# Changing an antibody Fv against a Salinarimonas HTH protein

The starting design is an antibody Fv with no reliably predicted position on its target, an HTH cro/C1-type domain-containing protein from Salinarimonas. All structures and effects here are computed, not measured.

Target: MTLKELLGSNVRAARNARGWSQALLAEKAGMAVNSVGRMERGEMGLSFKRIDAVANALDVEPAALFAVEPPVTPTPEKARLLHRIQVLLHRMSEEELLRLMRVVKAVET

Starting Fv: VH: EVQLVESGGGLVQPDGSLRLSCAVSGYSSISRSHYNWIRQAPGKGLEWVASVSRNGNTNYNPSVKGRITISRDDSKNTFYLQMNSLRAEDTAVYYCARGIRFPWGIPFDVWGQGTLVTVSS VL: DIQLTQSPSSLSASVGDRVTITCRASQSLRSGRFNYLNWYQQKPGKAPKLLIYAASALQSGVPSRFSGSGSGTDFTLTISSLQPEDFATYYCQQTLGSLLTFGQGTKVEIK

Backbone model:
């Protein structure tokens, strides 16, 4: 996930949590509505001045707009399984890990 | 390490006034956080009372509408709860708490020890 | 107003038991990919302590036997193996919008 994608995702989440349209955020942040839409989709970045304006409009600390998603806490059973898998993976070569990753992605689809 | 310490609680008569203070330490400035007051009547659960945001916006529980004011003084690293027209139902332990507004909400990660307000009949 | 209803109101359990506490919201707490629900522990005479935020994220310094799950209107706090120090009252809290409502609490007593 790129930094622009992270910023856009967090702004969209904060805006939605307040029940605001993109147009309302644009008005409060002094931005064009299309620019808000593009920024939220990760298609454009913002200057530091614009980041501050968006953060102030949303009443969010500017640094929080770059916060990583909280990790999902696994069940104790899943945590033990993940640990066992991790031990097995440490024994694999880089080539074997790359093959495994392709298989895992194919199963997830 | 951020610490919060409440003060100003005590015994007060009905219709009286009281100002609670929350002193914030461990920061260079308190302007970066959202601050909250939460109260707990004896034997009862937690009730959010008021908040003041990093940019000064205030929100209040409707149950205290018009009687209670939250404010902050960043130069003193302190925020306040001014309570007027006090009633018996305002008897509670009052906690101050810090939250940071994240895209996923406002967790209250630091709390003070609480200060008791008793409104005598 | 978003009301939060916890269940049960109280419970008694033995050390080592798996304990489950639920919180039901009167309307969805999901917005985008996030659920706006926190869990707190309060021991007698002490201030509340944050355990779980964003429905499922474990606060730093909280034992891994605590976990949160759920989405939308139904949320669960689980203690996988109850310890004597887990005797406390537990509260859920929502932070969607401008009102920051708490559940009524669930008292956990150790047999």
């Amino acid at each position: 996930m790129t930094l622009k994608e992270l910023l856009g995702s967090n702004v969209r989440a904060a805006r939605n949590a307040r029940g605001w349209s993109q147009a309302l955020l644009a008005e409060k942040a002094g931005m064009a509505v299309n620019s808000v839409g593009r920024m939220e989709r990760g298609e454009m970045g913002l200057s530091f001045k614009r980041i501050d304006a968006v953060a102030n409009a949303l009443d969010v600390e500017p640094a929080a707009l770059f916060a990583v998603e909280p990790p999902v806490t696994p069940t104790p059973e899943k945590a033990r399984l993940l640990h066992r898998i991790q031990v097995l993976l440490h024994r694999m070569s880089e080539e074997e890990l790359l093959r495994l990753m392709r298989v895992v992605k194919a199963v997830e689809t | 390490e951020v610490q919060l310490v409440e003060s100003g609680g005590g015994l007060v008569q009905p219709d009286g006034s009281l100002r609670l203070s929350c002193a914030v330490s461990g920061y260079s400035s308190i302007s970066r956080s959202h601050y909250n007051w939460i109260r707990q009547a004896p034997g009862k659960g937690l009730e959010w009372v008021a908040s003041v945001s990093r940019n000064g916006n205030t929100n209040y529980n409707p149950s205290v509408k018009g009687r209670i004011t939250i404010s902050r003084d960043d130069s003193k690293n302190t925020f306040y709860l001014q309570m007027n027209s006090l009633r018996a139902e305002d008897t509670a332990v009052y906690y101050c708490a810090r939250g940071i507004r994240f895209p996923w909400g406002i967790p209250f990660d630091v709390w003070g020890q609480g200060t008791l307000v008793t409104v005598s009949s | 107003d978003i009301q939060l209803t916890q269940s049960p109101s109280s419970l008694s359990a033995s050390v080592g038991d798996r304990v489950t506490i639920t919180c039901r919201a009167s309307q969805s707490l999901r917005s985008g990919r996030f659920n706006y629900l926190n869990w707190y522990q309060q021991k007698p005479g002490k201030a509340p302590k944050l355990l779980i935020y964003a429905a499922s994220a474990l606060q730093s310094g909280v034992p891994s036997r605590f976990s949160g799950s759920g989405s939308g209107t139904d949320f669960t706090l689980t203690i996988s193996s109850l310890q004597p120090e887990d005797f406390a009252t537990y509260y859920c809290q929502q932070t969607l919008g401008s009102l920051l409502t708490f559940g009524q609490g669930t008292k956990v007593e150790i047999k």

HC and LC mark the binder's heavy and light chains, each numbered sequentially. Every mutant is built on and compared with the template, meaning the best design so far.

## LC G32E + L58I

LC Gly32 is in CDR-L1 and LC Leu58 in CDR-L2, neither with assignable contacts. The mutant looks like a better binder in the model and becomes the template.

The Fv now has a defined pose. LC Glu32 lies against target Arg12 and Ala13 and hydrogen-bonds to target Asn16, while LC Ile58 grazes target Thr73. An acid plausibly suits this arginine-bearing helix, but neither change is tested alone.

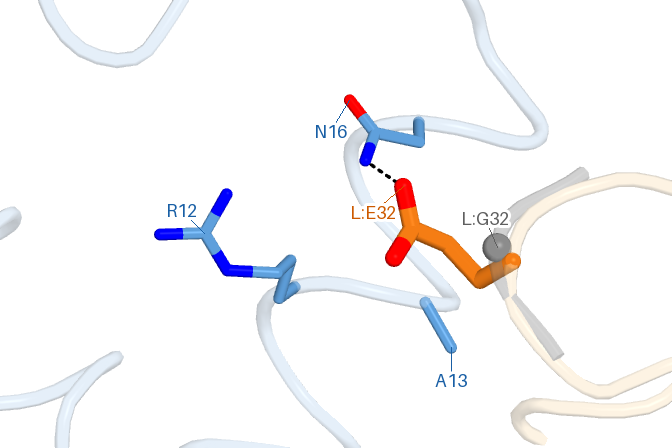
LC G32E by target Arg12, Ala13 and Asn16, with the old residue gray, the new one orange and the target blue. Each close-up shows one of several predicted models, with close polar atoms joined by dashes; the text follows the consensus of the predictions, so the two can differ.

## HC Y35L

HC Tyr35, in CDR-H1, makes no lasting target contact. The predicted outcome is an improvement, and the change is kept. Leucine makes none either, so the contacts don't explain the gain.

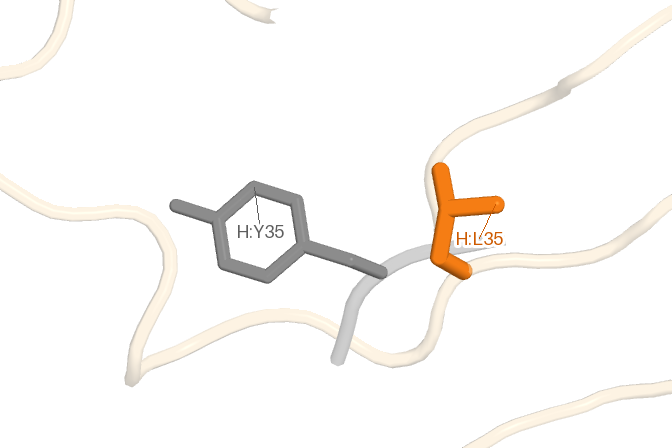
HC Y35L, with no target residue near enough to draw.

## LC Y36F

LC Tyr36, in CDR-L1, hydrogen-bonds to the backbone of target Ala13 and rests on target Ala17. The mutant is predicted to underperform the template, so tyrosine stays.

Phenylalanine keeps the packing but lacks the hydroxyl for that bond, the likely cost. LC Arg33 also loses its salt bridge to target Glu69.

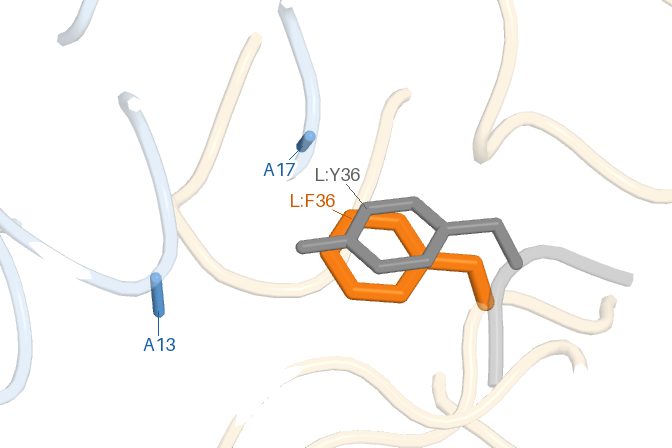
LC Y36F by target Ala13 and Ala17.

## HC N59D + LC S56R

HC Asn59 (CDR-H2) has no stable contact, and LC Ser56 (CDR-L2) brushes target Pro71 through Thr73. In this model, the pair appears to improve binding, and both carry forward.

HC Asp59 still has no regular partner, and LC Arg56 only skims target Val72. The benefit may be indirect: target Asp59 gains a salt bridge from HC Arg101 and a hydrogen bond from the HC Arg54 backbone, though other bonds are lost.

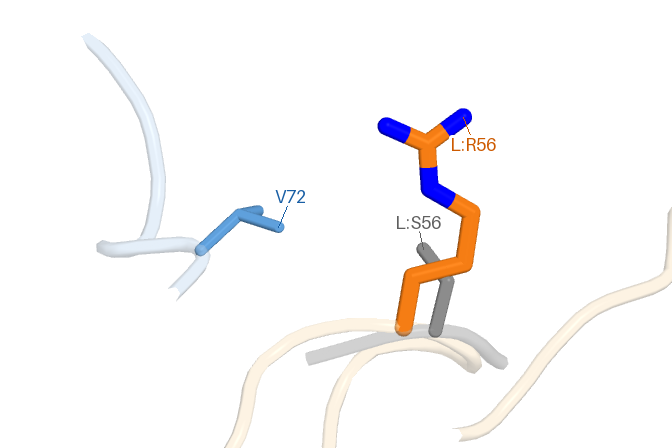
LC S56R by target Val72.

## HC P103F

HC Pro103, in CDR-H3, nestles against target Asn10 and Ala64. Modelled with the target, the mutant seems a far weaker binder and is dropped.

No dependable pose remains. Phenylalanine may be too bulky here, or the loop may need proline's rigidity.

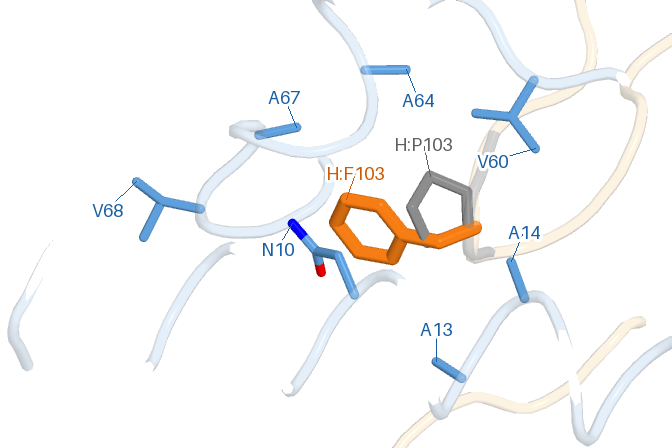
HC P103F laid onto the earlier pose, with target residues including Asn10, Val60 and Ala64.

## LC F34I

LC Phe34, in CDR-L1, sits against target Ala13 and Pro70. My read of the prediction: probably a large loss in affinity, so phenylalanine stays.

The Fv can no longer be placed reliably. A shorter, branched side chain presumably cannot bridge helix and loop as the flat ring does.

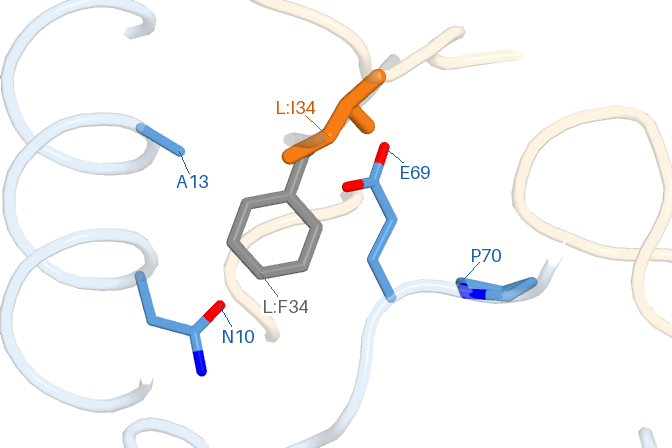
LC F34I by target Asn10, Ala13, Glu69 and Pro70.

## LC G97N

LC Gly97, in CDR-L3, shares a backbone-to-backbone hydrogen bond with target Ala17. The modelled mutant looks like a worse binder than the template and is set aside.

Asparagine has no lasting target contact. Glycine may permit a backbone shape that the bond requires.

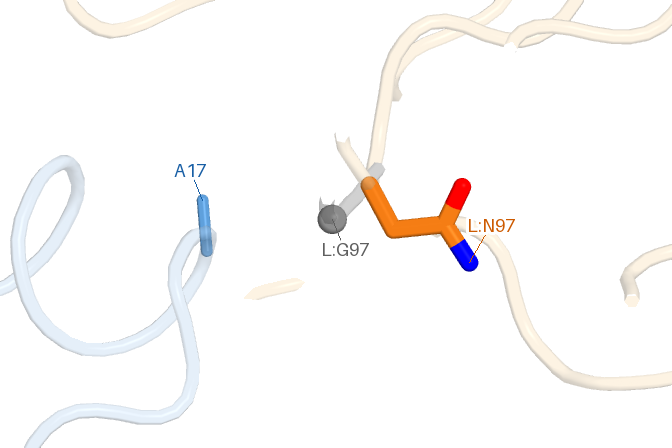
LC G97N by target Ala17.

## HC P103A + LC F34W

HC Pro103 touches target Asn10 and Ala64, and LC Phe34 touches target Ala13 and Pro70. The computed outcome is a steep decline, and neither change is kept.

HC Ala103 retains only target Asn10. LC Trp34 hydrogen-bonds to that residue and lies along target Val68 through Pro70, but leaves target Ala13. The new contacts apparently don't replace the original fit, though either change could be responsible.

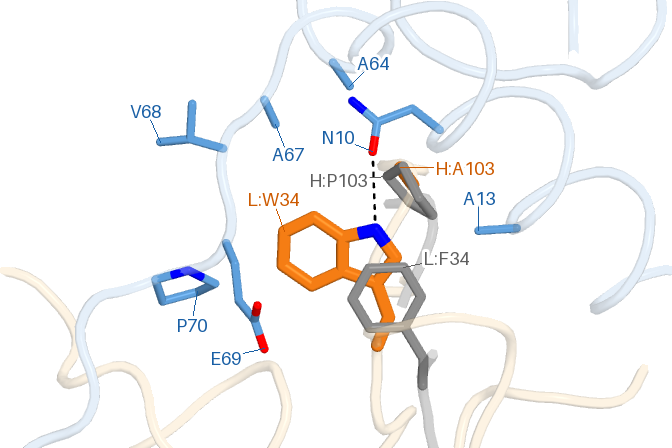
HC P103A + LC F34W, with target residues including Asn10, Ala13, Ala64 and Pro70.

## HC R101K

HC Arg101, in CDR-H3, lies against target Asp59 and Val60 and forms a salt bridge with the former, despite target Arg18 nearby. The mutant is expected to underperform the template, so arginine stays.

Lysine keeps the packing and adds a backbone bond to target Glu61, but loses the salt bridge. Arginine's broad guanidinium group probably reaches the carboxylate better.

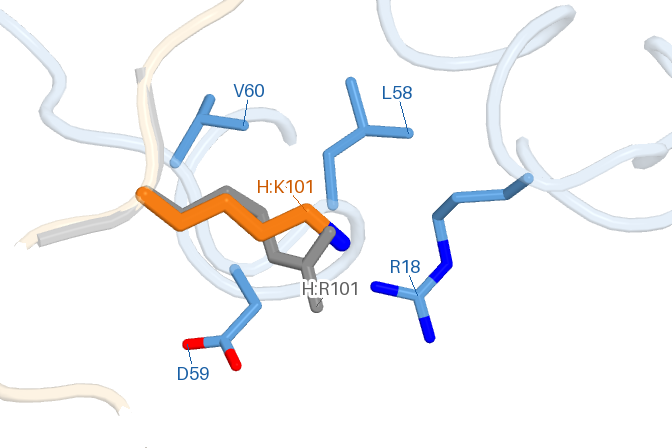
HC R101K by target Arg18, Asp59 and Val60, with the old binder laid onto the new pose.

## HC H34D

HC His34, in CDR-H1, just reaches target Asp59. In this model, the change appears to strengthen binding, and it joins the template.

That is surprising, because the new acid sits near target Asp59, whose salt bridge with HC Arg101 disappears. Gains elsewhere may compensate: HC Arg101 settles against target Arg18, and LC Ser31 and Glu32 hydrogen-bond to target Asn16 and Ser9, respectively.

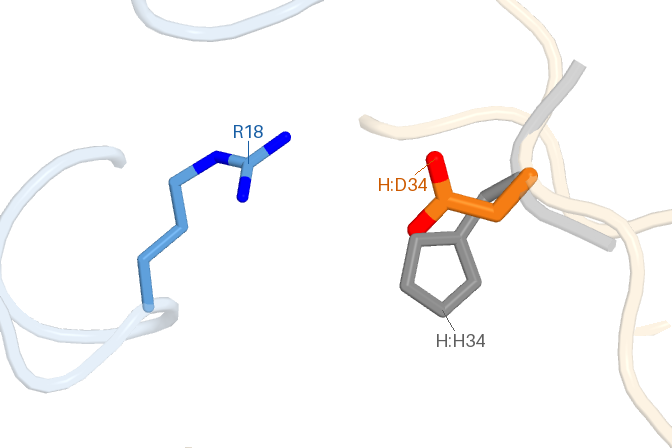
HC H34D by target Arg18, with the old binder laid onto the new pose.

## HC R54K + LC G97R

HC Arg54, in CDR-H2, hydrogen-bonds to target Asn56 and forms a salt bridge with target Asp59. LC Gly97 has its backbone bond to target Ala17. Modelled in complex, the mutant seems much weaker and is discarded.

All those bonds go, leaving HC Lys54 resting on target Asp59 and LC Arg97 grazing target Ala17. Either change could explain the drop.

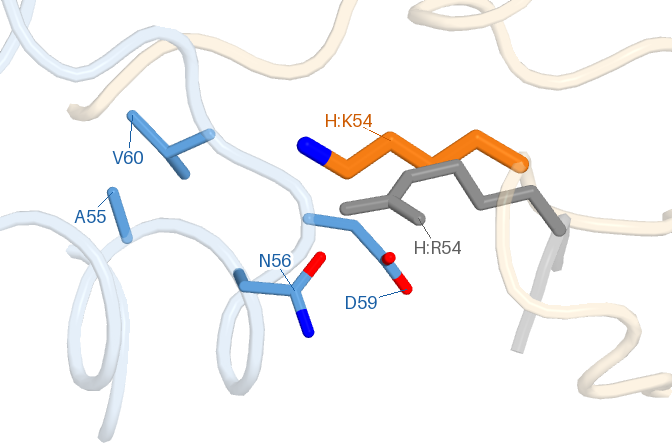
HC R54K by target Ala55, Asn56, Asp59 and Val60.

## LC G97N with HC Asp34 present

LC Gly97 still bonds to the backbone of target Ala17. My read on this prediction: probably a large affinity loss, so the template stands.

Asparagine only brushes that alanine, although LC Tyr53 picks up target Pro70. Every replacement tried here loses the backbone bond, suggesting that it depends on glycine.

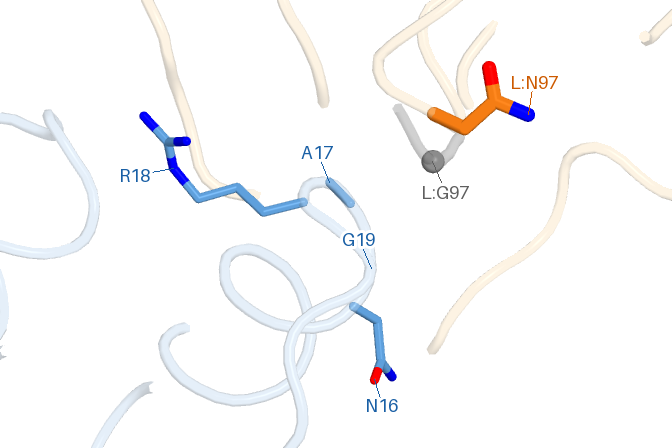
LC G97N by target Asn16 through Gly19.

## HC F102D

HC Phe102, in CDR-H3, has only glancing contact with target Val60 and Ala64. The mutant looks like a better binder in the model and becomes the template.

Aspartate is equally marginal, while the HC Asn55 backbone gains a hydrogen bond to target Asp59. The ring seems dispensable, but the local contacts don't explain the gain.

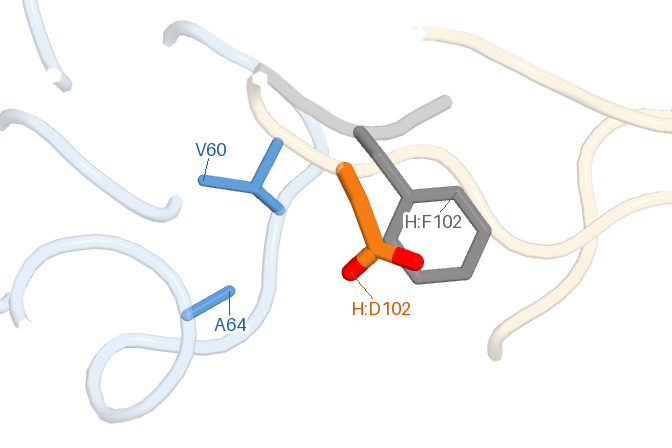
HC F102D by target Val60 and Ala64.

## HC N55R + LC Y36E

HC Asn55, in CDR-H2, hydrogen-bonds to target Asn56 and Asp59, while LC Tyr36 engages target Ala13 and Ala17. The predicted outcome is a sharp decline, and both changes are dropped.

The model finds no trustworthy pose. Charged replacements may disrupt both patches, but their effects can't be separated.

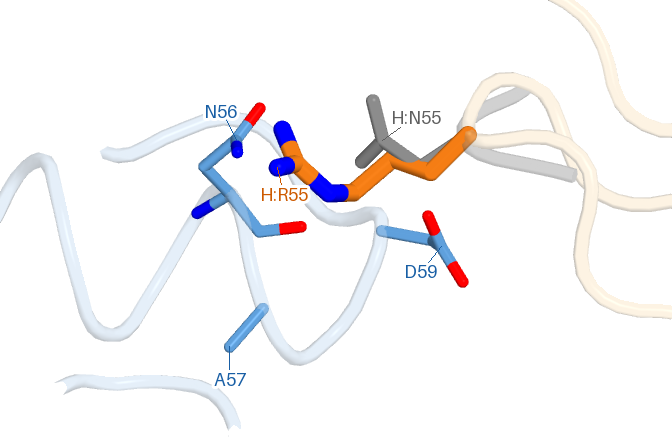
HC N55R laid onto the earlier pose, by target Asn56, Ala57 and Asp59.

## LC L100I

LC Leu100, in CDR-L3, has no consistent target contact. The mutant is predicted to underperform the template, so leucine stays. Isoleucine has no such contact either, leaving the loss unexplained.

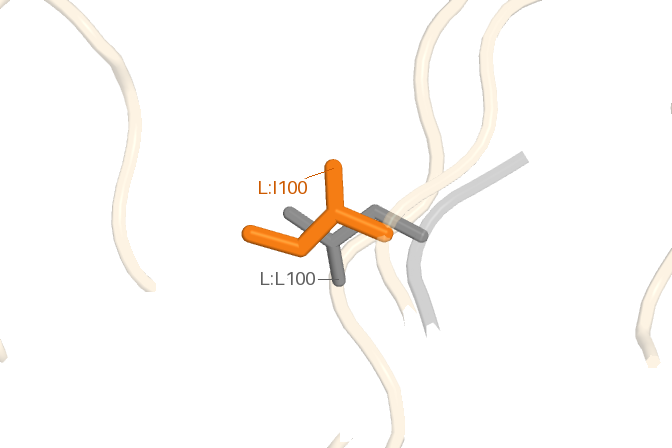
LC L100I, with no target residue near enough to draw.

## LC S31N + S98T

LC Ser31 (CDR-L1) hydrogen-bonds to target Asn16, and LC Ser98 (CDR-L3) skims target Arg18. In this model, the pair appears to leave binding far worse, and neither is kept.

LC Asn31 retains the bond and adds one to the backbone of target Ala13, while LC Thr98 stays peripheral. However, HC Arg32 loses target Glu61 and HC Asn57 loses target Lys28, so a local gain may come at the heavy chain's expense.

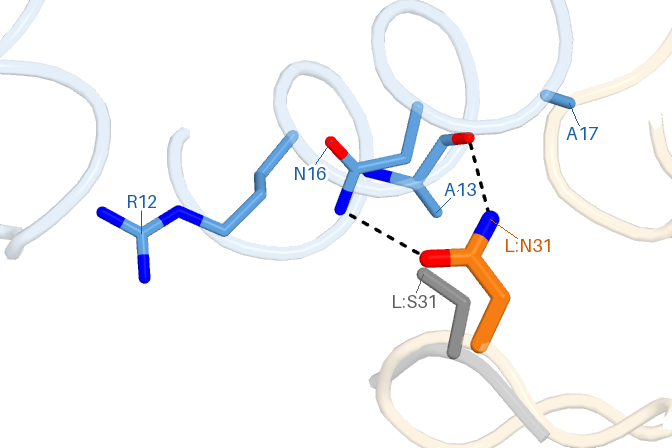
LC S31N by target Arg12, Ala13, Asn16 and Ala17.

## HC P107R

HC Pro107, in CDR-H3, makes no sustained target contact. Modelled with the target, the mutant seems a stronger binder and is kept.

Arginine doesn't engage the target steadily either, so the effect is probably indirect. Among other shifts, HC Arg54 gains a salt bridge to target Asp59, while HC Arg32 loses one to target Glu61.

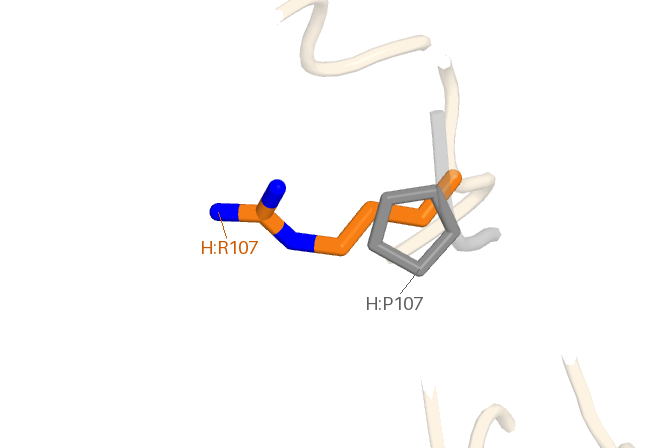
HC P107R, with no target residue near enough to draw.

## What this target wants from a binder

The best design carries HC H34D + Y35L + N59D + F102D + P107R and LC G32E + S56R + L58I. It has a confidently modelled interface and is predicted to bind far better than the start.

Final Fv: VH: EVQLVESGGGLVQPDGSLRLSCAVSGYSSISRSDLNWIRQAPGKGLEWVASVSRNGNTDYNPSVKGRITISRDDSKNTFYLQMNSLRAEDTAVYYCARGIRDPWGIRFDVWGQGTLVTVSS VL: DIQLTQSPSSLSASVGDRVTITCRASQSLRSERFNYLNWYQQKPGKAPKLLIYAARAIQSGVPSRFSGSGSGTDFTLTISSLQPEDFATYYCQQTLGSLLTFGQGTKVEIK

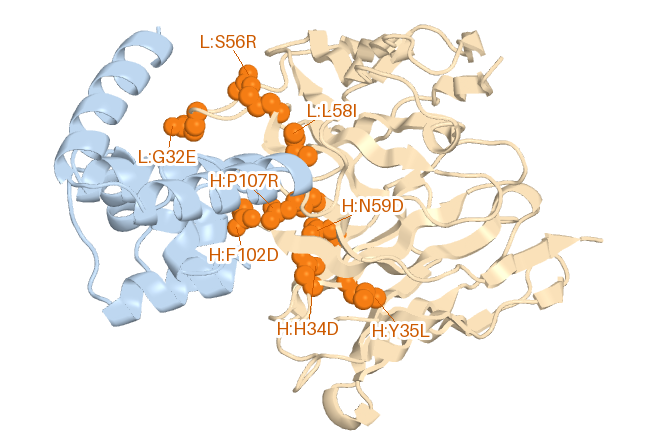
The final complex, with the target pale blue, the binder pale orange and the changed side chains as orange spheres.

Along the target helix from Ser9 to Ala17, the predictions favor close packing and backbone hydrogen bonds: phenylalanine at LC 34, tyrosine with its hydroxyl at LC 36 and glycine at LC 97. LC Glu32 and Arg33 add polar contacts. Compact HC Pro103 fits against target Asn10 and Ala64, while HC Trp104, never varied, covers the target loop from Ala67 to Pro71.

Around target Asn56 and Asp59, the favored set is arginine at HC 101 and, less certainly, arginine at HC 54 and asparagine at HC 55, which are changed only in paired mutants. HC Asp59 ends up in a salt bridge with target Arg18.

The predictions argue against resizing the packed residues, replacing LC Gly97 or trading the interface arginines for lysine. Once a pose exists, the gains come from positions with little or no target contact, although LC L100I shows that these can carry a cost too.